The site on this DUF2147 domain-containing protein from Martelella posed a mixed chemical problem. Lysines and arginines lay beside leucines and isoleucines on its strands and loops, so a partner had to contend with charges that are costly to desolvate right next to a greasy surface.

Target sequence: MKFLAAAFALITTAGSGQAETANEAMAGTWARDDGKAHVEVKPCDGGLCATNIWVRPGTARERVGDMLVMDVAPVDDEKYAGSAHDVRRKLNYHIDVSISASDDSMTTRGCLLGRIICKTAGWQRIN

Starting binder, a helical minibinder of 80 residues: MSEKEDEEILEAFKESLKKLKREFKEGKLNIKEAIQKLIKIRKEYKKDLDNDELKEAFDDMFEEFAIELVKEIEKEIEKQ

Here is the predicted structure of the unmutated complex.
Amino acid sequence: MKFLAAAFALITTAGSGQAETANEAMAGTWARDDGKAHVEVKPCDGGLCATNIWVRPGTARERVGDMLVMDVAPVDDEKYAGSAHDVRRKLNYHIDVSISASDDSMTTRGCLLGRIICKTAGWQRIN
Amino acid sequence: MSEKEDEEILEAFKESLKKLKREFKEGKLNIKEAIQKLIKIRKEYKKDLDNDELKEAFDDMFEEFAIELVKEIEKEIEKQ
């Protein structure tokens, strides 16, 4: 009498799959197209954390170690949306992310006051 | 346009932001009016800049001010 099938049923949840999907797409190291910052994206206690690992000397208002805690979910193929918390500034953004896996590129759009005041950035994957 | 003219535009933009913040804090603008005016000021001054480095300084100033305004708006909401 083997009830091994019951042990397999405990492994999967829909929430785990979605978190891994965003992690698979966004995890790694990215260079911002303006040449001023590199970020590392990896799982953390709030979802995905994007941490500045390099900032070009003379760049105002950014520091190595600055972190966004992202809580994003798939909204379409290669598209994610949700919120991001800027740890040092204590601000919450709405964030939209578009990834092109074929181009190893990402576009992020962060908005304050809902979607009224927005900033868009392009990123190229380093690794 | 010359770099000197772009710098003059950037200074005028900074002064317009200071005025907006003052008007909001003095109660001359409600929250909606302050946001609408901020968006209008950004559009008006950015269109005249030609220098890419000064466009970047412009965007940095705008972002910093937008954060400050959000925090002032949050204070006003909490007061009500």
């Amino acid at each position: 009498m083997k009830f091994l099938a019951a042990a397999f049923a405990l492994i999967t949840t829909a929430g785990s799959g979605q978190a891994e999907t965003a992690n698979e797409a966004m995890a790694g190291t990215w260079a911002r197209d303006d040449g001023k910052a590199h970020v590392e994206v990896k799982p953390c206690d709030g979802g995905l954390c994007a941490t500045n690992i390099w900032v070009r000397p003379g760049t105002a208002r950014e520091r190595v170690g600055d972190m966004l805690v992202m809580d994003v979910a798939p909204v379409d193929d290669e598209k994610y949306a949700g919120s991001a918390h800027d740890v040092r500034r204590k601000l919450n953004y709405h964030i939209d992310v578009s990834i092109s896996a074929s181009d190893d590129s990402m576009t992020t759009r962060g908005c304050l006051l809902g979607r009224i005041i927005c900033k868009t950035a392009g990123w190229q994957r380093i690794n | 346009m010359s770099e000197k003219e772009d710098e003059e535009i950037l200074e005028a933009f900074k002064e317009s932001l200071k005025k907006l913040k003052r008007e909001f804090k003095e109660g001359k603008l409600n929250i909606k009016e302050a946001i609408q005016k901020l968006i209008k000021i950004r559009k008006e001054y950015k269109k005249d800049l030609d220098n890419d480095e000064l466009k970047e300084a412009f965007d940095d100033m705008f972002e910093e001010f937008a954060i400050e305004l959000v925090k002032e708006i949050e204070k006003e909401i909490e007061k009500q």

All structures and effects described here were computed, and none was measured at the bench. Each round applied substitutions to the incumbent, the best design up to that point, and was judged against it.

## Round 1: helix 2

I35L/R42Y was predicted to be damaging. Neither the starting binder nor this variant could be placed reliably on the target, so there were no contacts to explain the difference.

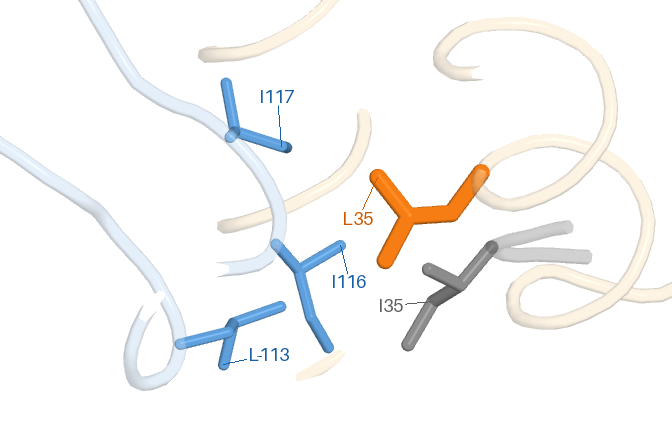
I35L near target L113, I116 and I117, with the old side chain gray, the new one orange and target residues blue. These views use one predicted model apiece and draw its polar contacts as dashes; the text goes by what most predictions agree on, which may be fewer bonds.

## Round 2: helix 3

With E63G/A66D/V70F, predicted affinity fell. Glycine and aspartate are poor helix formers and may have unsettled helix 3, but without a credible binding mode that remained conjecture.

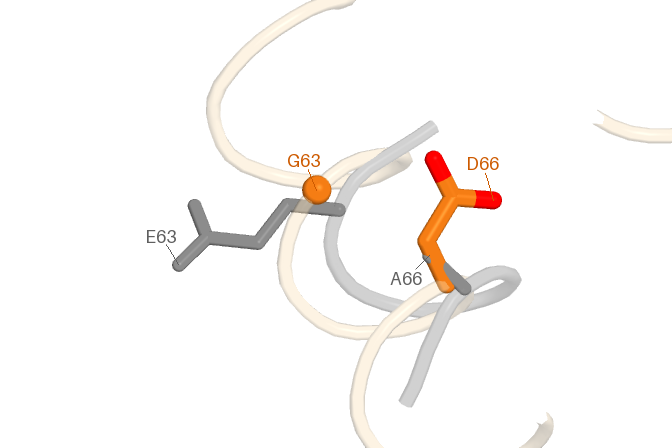
E63G and A66D, with the old binder superposed on the new pose and no target residue near enough to draw.

## Round 3: positions 42, 56 and 70

R42L/E56Y/V70R was expected to give a weaker binder. Again no dependable complex emerged to interpret, and the starting sequence remained the incumbent.

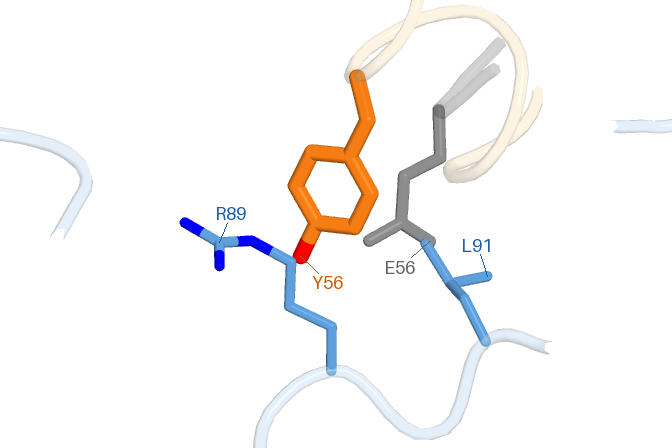
E56Y with target R89 and L91, the old binder superposed on the new pose.

## Round 4: positions 67 and 78

I67E/E78A was predicted to be advantageous and was carried forward. The binder now adopted a defined pose, in which E67 on helix 3 formed salt bridges with target R61 and R89 and lay against target L91. Glutamate plausibly suited this spot by offering methylenes to the leucine and a carboxylate to the arginines. Binder A78 made no persistent contact, so E67 was the likelier cause, though it was not tested alone.

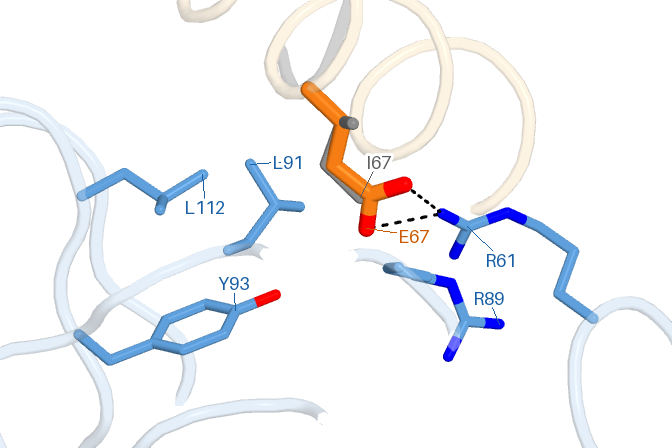
I67E among target R61, R89, L91, Y93 and L112.

## Round 5: positions 60 and 63

Predicted affinity fell sharply with D60K/E63Q. Binder E63 had paired with target R61 and K119, while D60 grazed that same arginine. Neutralizing one acid and reversing the other probably set helix 3 against this basic patch, and the defined pose was lost.

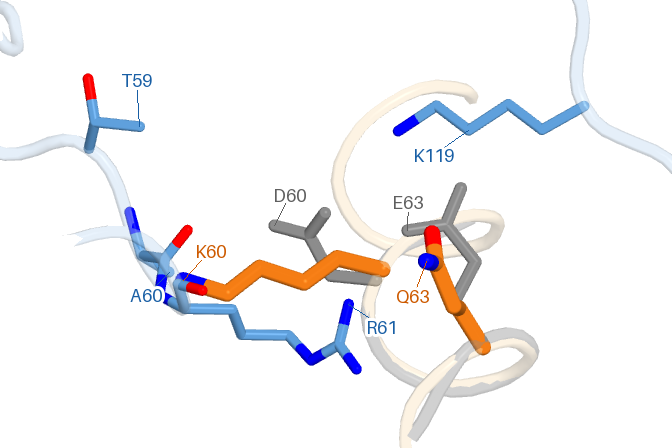
E63Q and D60K overlaid on the earlier pose, beside target T59, A60, R61 and K119.

## Round 6: positions 35, 56 and 60

I35A/E56Y/D60N was predicted to be tolerated, but did not displace the incumbent. On helix 2, the smaller A35 kept target I116 and let go of L113. Binder Y56 traded a salt bridge to target K36 for packing against target K36 and A60, plus a hydrogen bond to that alanine's backbone. Binder N60 settled more closely on target R61. Gains and losses may have cancelled.

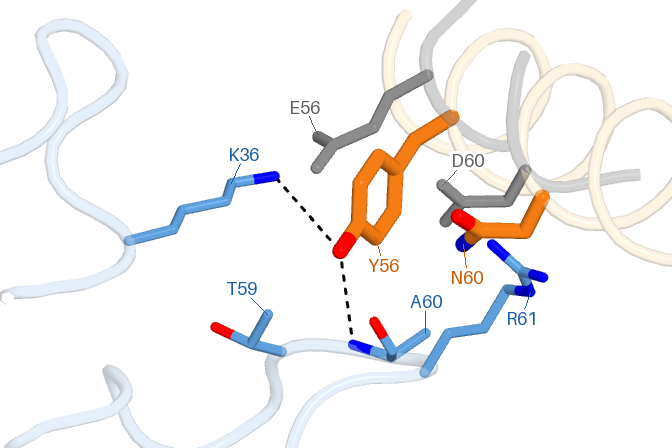
E56Y and D60N near target K36, T59, A60 and R61.

## Round 7: positions 42, 60 and 63

R42K/D60N/E63D left predicted affinity essentially unchanged and was not kept. The shorter D63 held its salt bridge to target K119 but no longer reached target R61, against which N60 now rested. Binder A66 lost target I117, and position 42 stayed out of the interface. The bridge from position 63 to the arginine thus appeared dispensable.

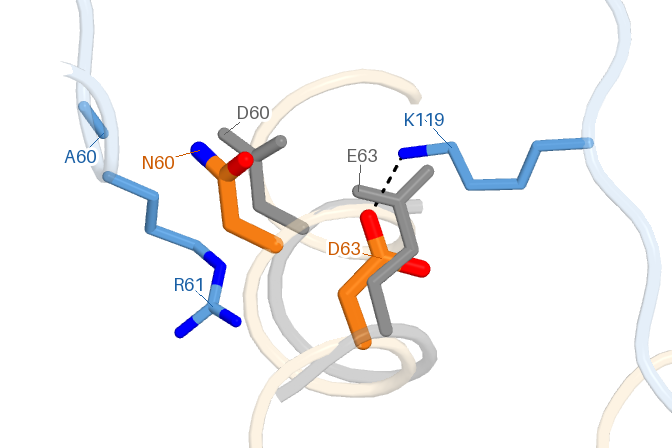
E63D and D60N with target A60, R61 and K119.

## Round 8: positions 66 and 78

A66T/A78K was predicted to be neutral, and the incumbent stood. Threonine touched target I117 as alanine had, binder V70 picked up target L91, and position 78 still had no lasting partner. There seemed to be room at position 66 for a slightly larger side chain, with little reward.

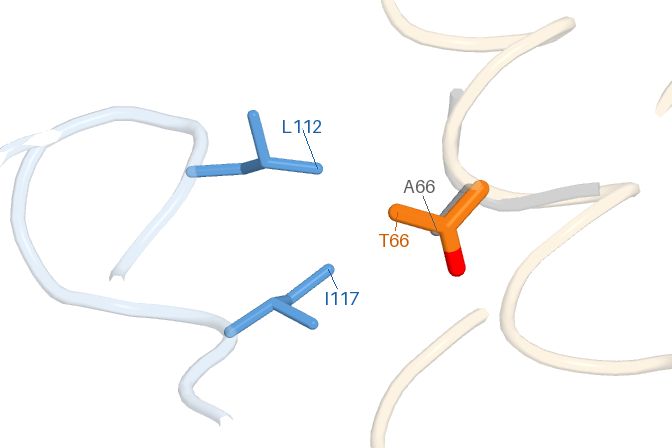
A66T beside target L112 and I117.

## Round 9: positions 35, 64 and 71

The modelled interface deteriorated with I35W/E64M/K71H, and the pose became uncertain. Binder I35 had nestled against target L113 and I116, where tryptophan may have been too bulky. The variant also gave up an acid near target R61 and replaced K71, which had hydrogen-bonded to the backbone of target R89 and leaned on L91. Any of these could have been responsible.

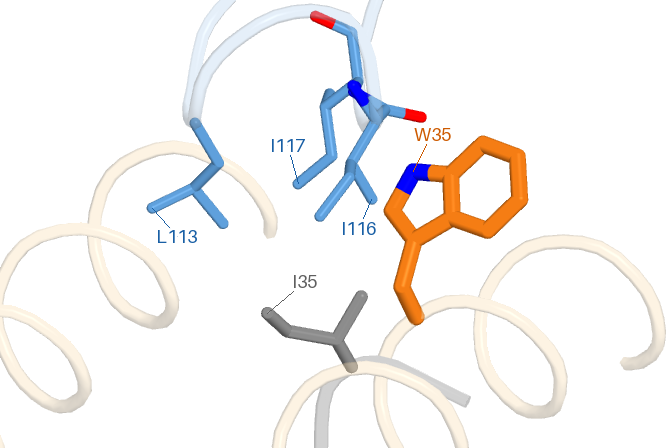
I35W beside target L113, I116 and I117.

## Round 10: positions 56, 60 and 64

E56Q/D60L/E64W was expected to be a much weaker binder. E56 had formed a salt bridge with target K36, whereas D60 and E64 only brushed target R61. The variant found no reliable pose, suggesting that even loosely engaged acids contributed collectively by complementing the target's positive charge.

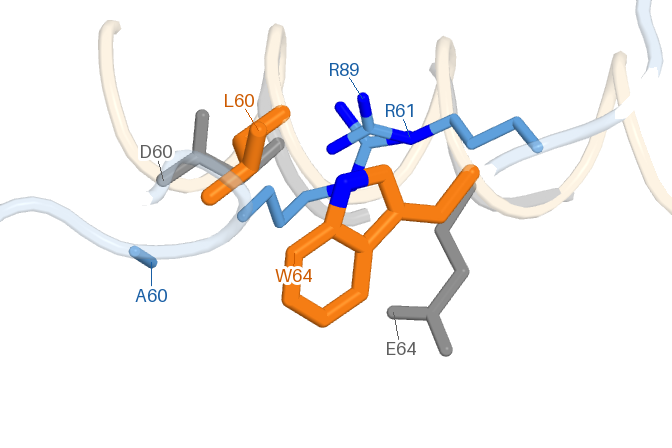
E64W and D60L overlaid on the earlier pose, near target A60, R61 and R89.

## Round 11: positions 64, 67 and 70

E64D/E67G/V70L was predicted to be severely damaging. Glycine removed the side chain that had linked target R61 and R89, and probably loosened the helix too. That was the simplest explanation for the loss of a defined complex, although shortening E64, or enlarging V70 against target L112 and L113, may have contributed.

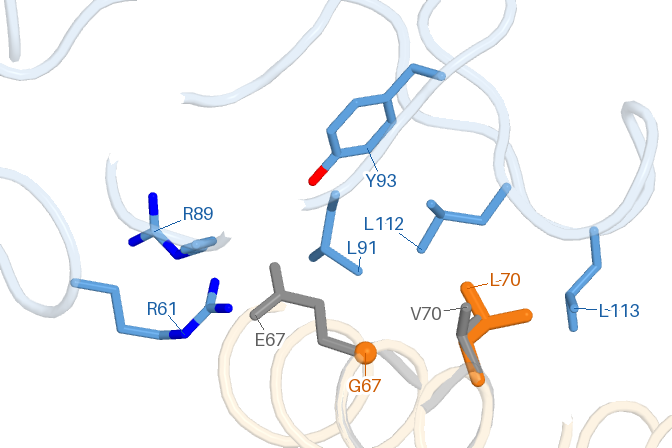
E67G and V70L overlaid on the earlier pose, with target R61, R89, L91, Y93, L112 and L113.

## Round 12: positions 60, 67 and 73

Predicted affinity decreased steeply with D60S/E67D/I73Y, and the binder could no longer be placed with confidence. Aspartate preserved the charge at position 67 but may have been too short to span target R61 and R89. The same variant lost the acid at 60 and put tyrosine where I73 had met target L113, so the cause was unresolved.

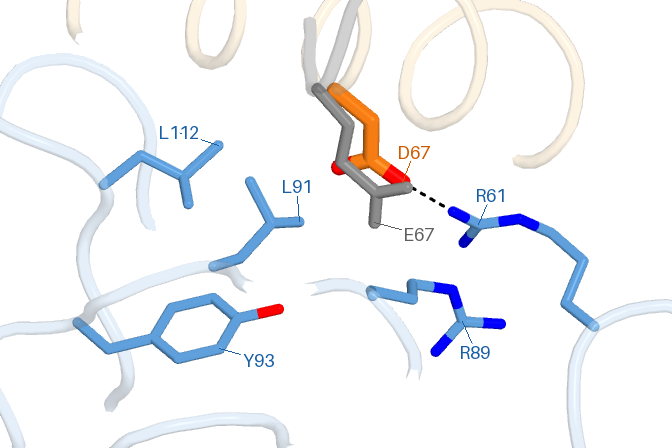
E67D among target R61, R89, L91, Y93 and L112.

## Round 13: all three helices

Predicted affinity rose with E23D/I39F/E63D, which became the incumbent. On helix 2, I39 had touched only target I116, whereas F39 covered I117 as well. As in round 7, D63 kept target K119 and released R61, and binder A66 came away from target I117. With D23 on helix 1 outside the interface, the ring's broader hydrophobic coverage was the most plausible source of the gain.

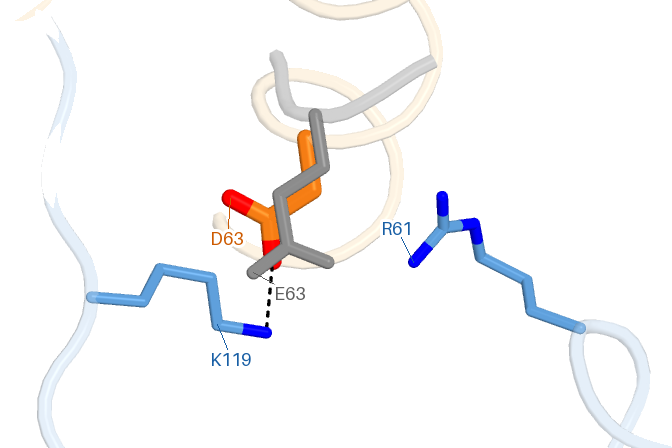
E63D with target R61 and K119.

## Round 14: positions 60, 63 and 64

D60R/D63Y/E64Q was predicted to be highly damaging. It removed the salt bridge from D63 to target K119, neutralized E64, and placed an arginine where D60 had skimmed target K36 and R61. No trustworthy pose remained, probably because of electrostatic repulsion, as in round 5.

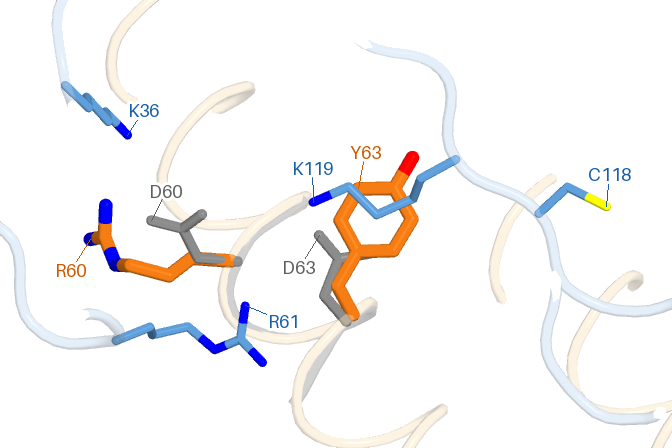
D63Y and D60R overlaid on the earlier pose, with target K36, R61, C118 and K119.

## Round 15: positions 40, 61 and 62

The modelled interface improved with K40R/M61I/F62Y, and all three were retained. None of these binder positions had engaged the target steadily, and afterwards only Y62 made a glancing contact, with target I117. Elsewhere, binder E56 added packing against target K36 and a salt bridge to target R56, while binder D60 paired with target K36. A subtle repacking of the helices was possible, but the substituted residues' own contacts did not explain the result.

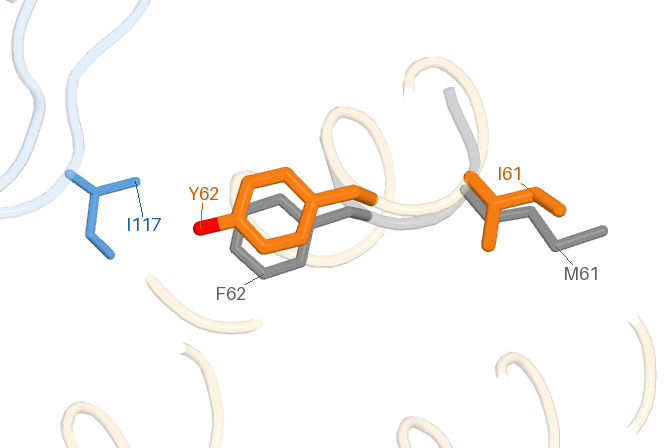
F62Y and M61I with target I117.

## Round 16: positions 56 and 70

With E56K/V70M, predicted affinity fell heavily. The binder shifted to a different pose, in which neither new residue held on to the target. Lysine would have faced target K36 and R56, the glutamate's former partners, and methionine may have crowded target L112 and L113, where valine had fitted.

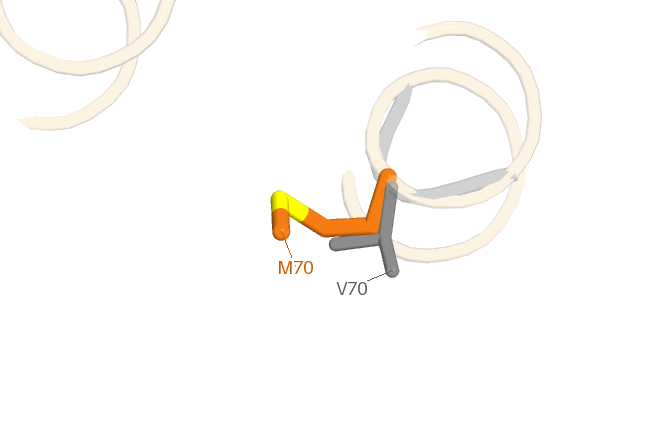
V70M, with the old binder superposed on the new pose and no target residue within drawing range.

## Round 17: positions 56, 63 and 70

E56D/D63W/V70A was expected to be a stronger binder and took over as incumbent. W63 gave up the salt bridge to target K119 and instead lay across target I117, C118 and K119, presumably burying enough strand surface to repay the lost charge. Binder D56 kept only the bridge to target K36. The small A70 still met target L112 and L113, and binder E74 gained contact with L113, perhaps through a closer approach of the helix.

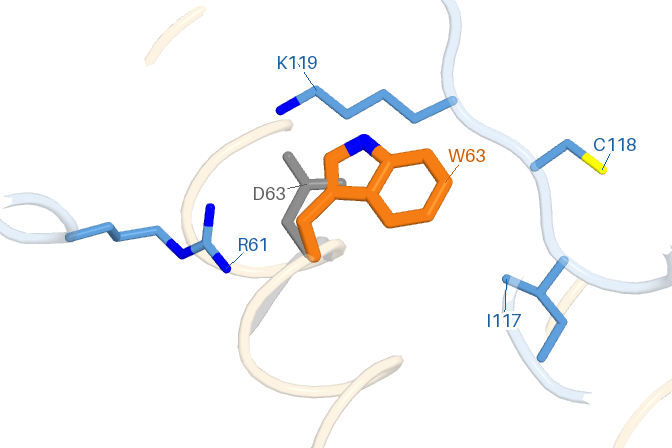
D63W with target R61, I117, C118 and K119.

## Round 18: positions 39 and 74

The modelled interface deteriorated greatly with F39R/E74Q. R39 retained target I116 but lost I117, and a charge against those isoleucines was probably costly. Q74 swapped packing on target L113 for a hydrogen bond to the backbone of target K90, and binder D56 lost its bridge to target K36. New contacts from binder W63 and A66 to target L112 and I117, respectively, did not compensate.

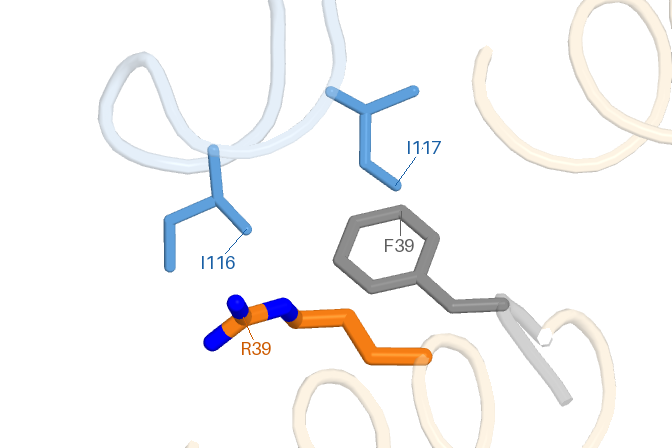
F39R beside target I116 and I117.

## Round 19: positions 56 and 63

Predicted affinity decreased with D56E/W63D, so the incumbent stayed. Undoing two of the round 17 substitutions restored salt bridges to target R56 and K119 but sacrificed packing on target I117 and C118. The D56/W63 pair therefore mattered beyond any effect of A70, most likely through the tryptophan.

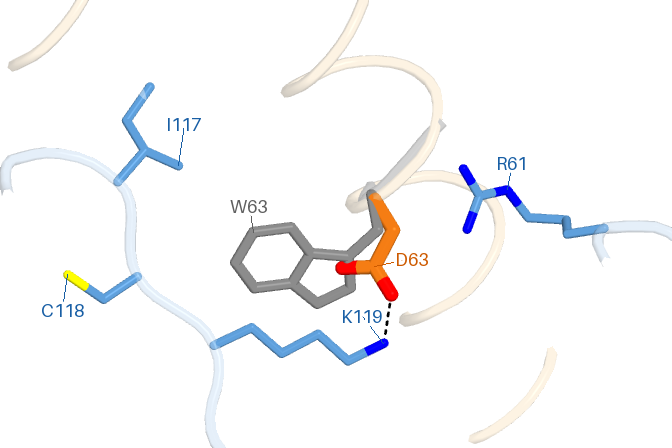
W63D with target R61, I117, C118 and K119.

## What this target wants

The best design came from round 17 and was expected to be a far stronger binder than the start, with a confidently modelled interface. It carried E23D/I39F/K40R/E56D/M61I/F62Y/E63W/I67E/V70A/E78A.

Final sequence: MSEKEDEEILEAFKESLKKLKRDFKEGKLNIKEAIQKLFRIRKEYKKDLDNDELKDAFDDIYWEFAEELAKEIEKEIAKQ

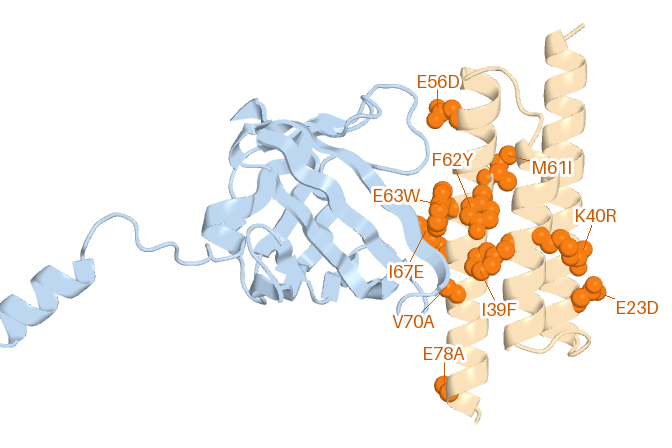
The final complex, with the target pale blue, the binder pale orange and side chains that differ from the start as orange spheres.

The predictions favored an acidic helix 3 facing the target's basic residues. Glutamate at binder position 67 bridged target R61 and R89, an acid at 56 paired with target K36, and D60 rested on target R61, while binder K71 held the backbone of target R89. Alongside these, they favored hydrophobic coverage: phenylalanine at 39 over target I116 and I117, tryptophan at 63 along target I117 to K119, and a small residue at 70 against target L112 and L113. Binder I35, I73 and E74 completed the packing.

Variants fared poorly in the models when they put positive charge at binder positions 39, 56 or 60, stripped several acids together, shortened E67, or enlarged positions 35, 70 or 73. Because substitutions always came in groups, each of these single-position preferences remained an inference.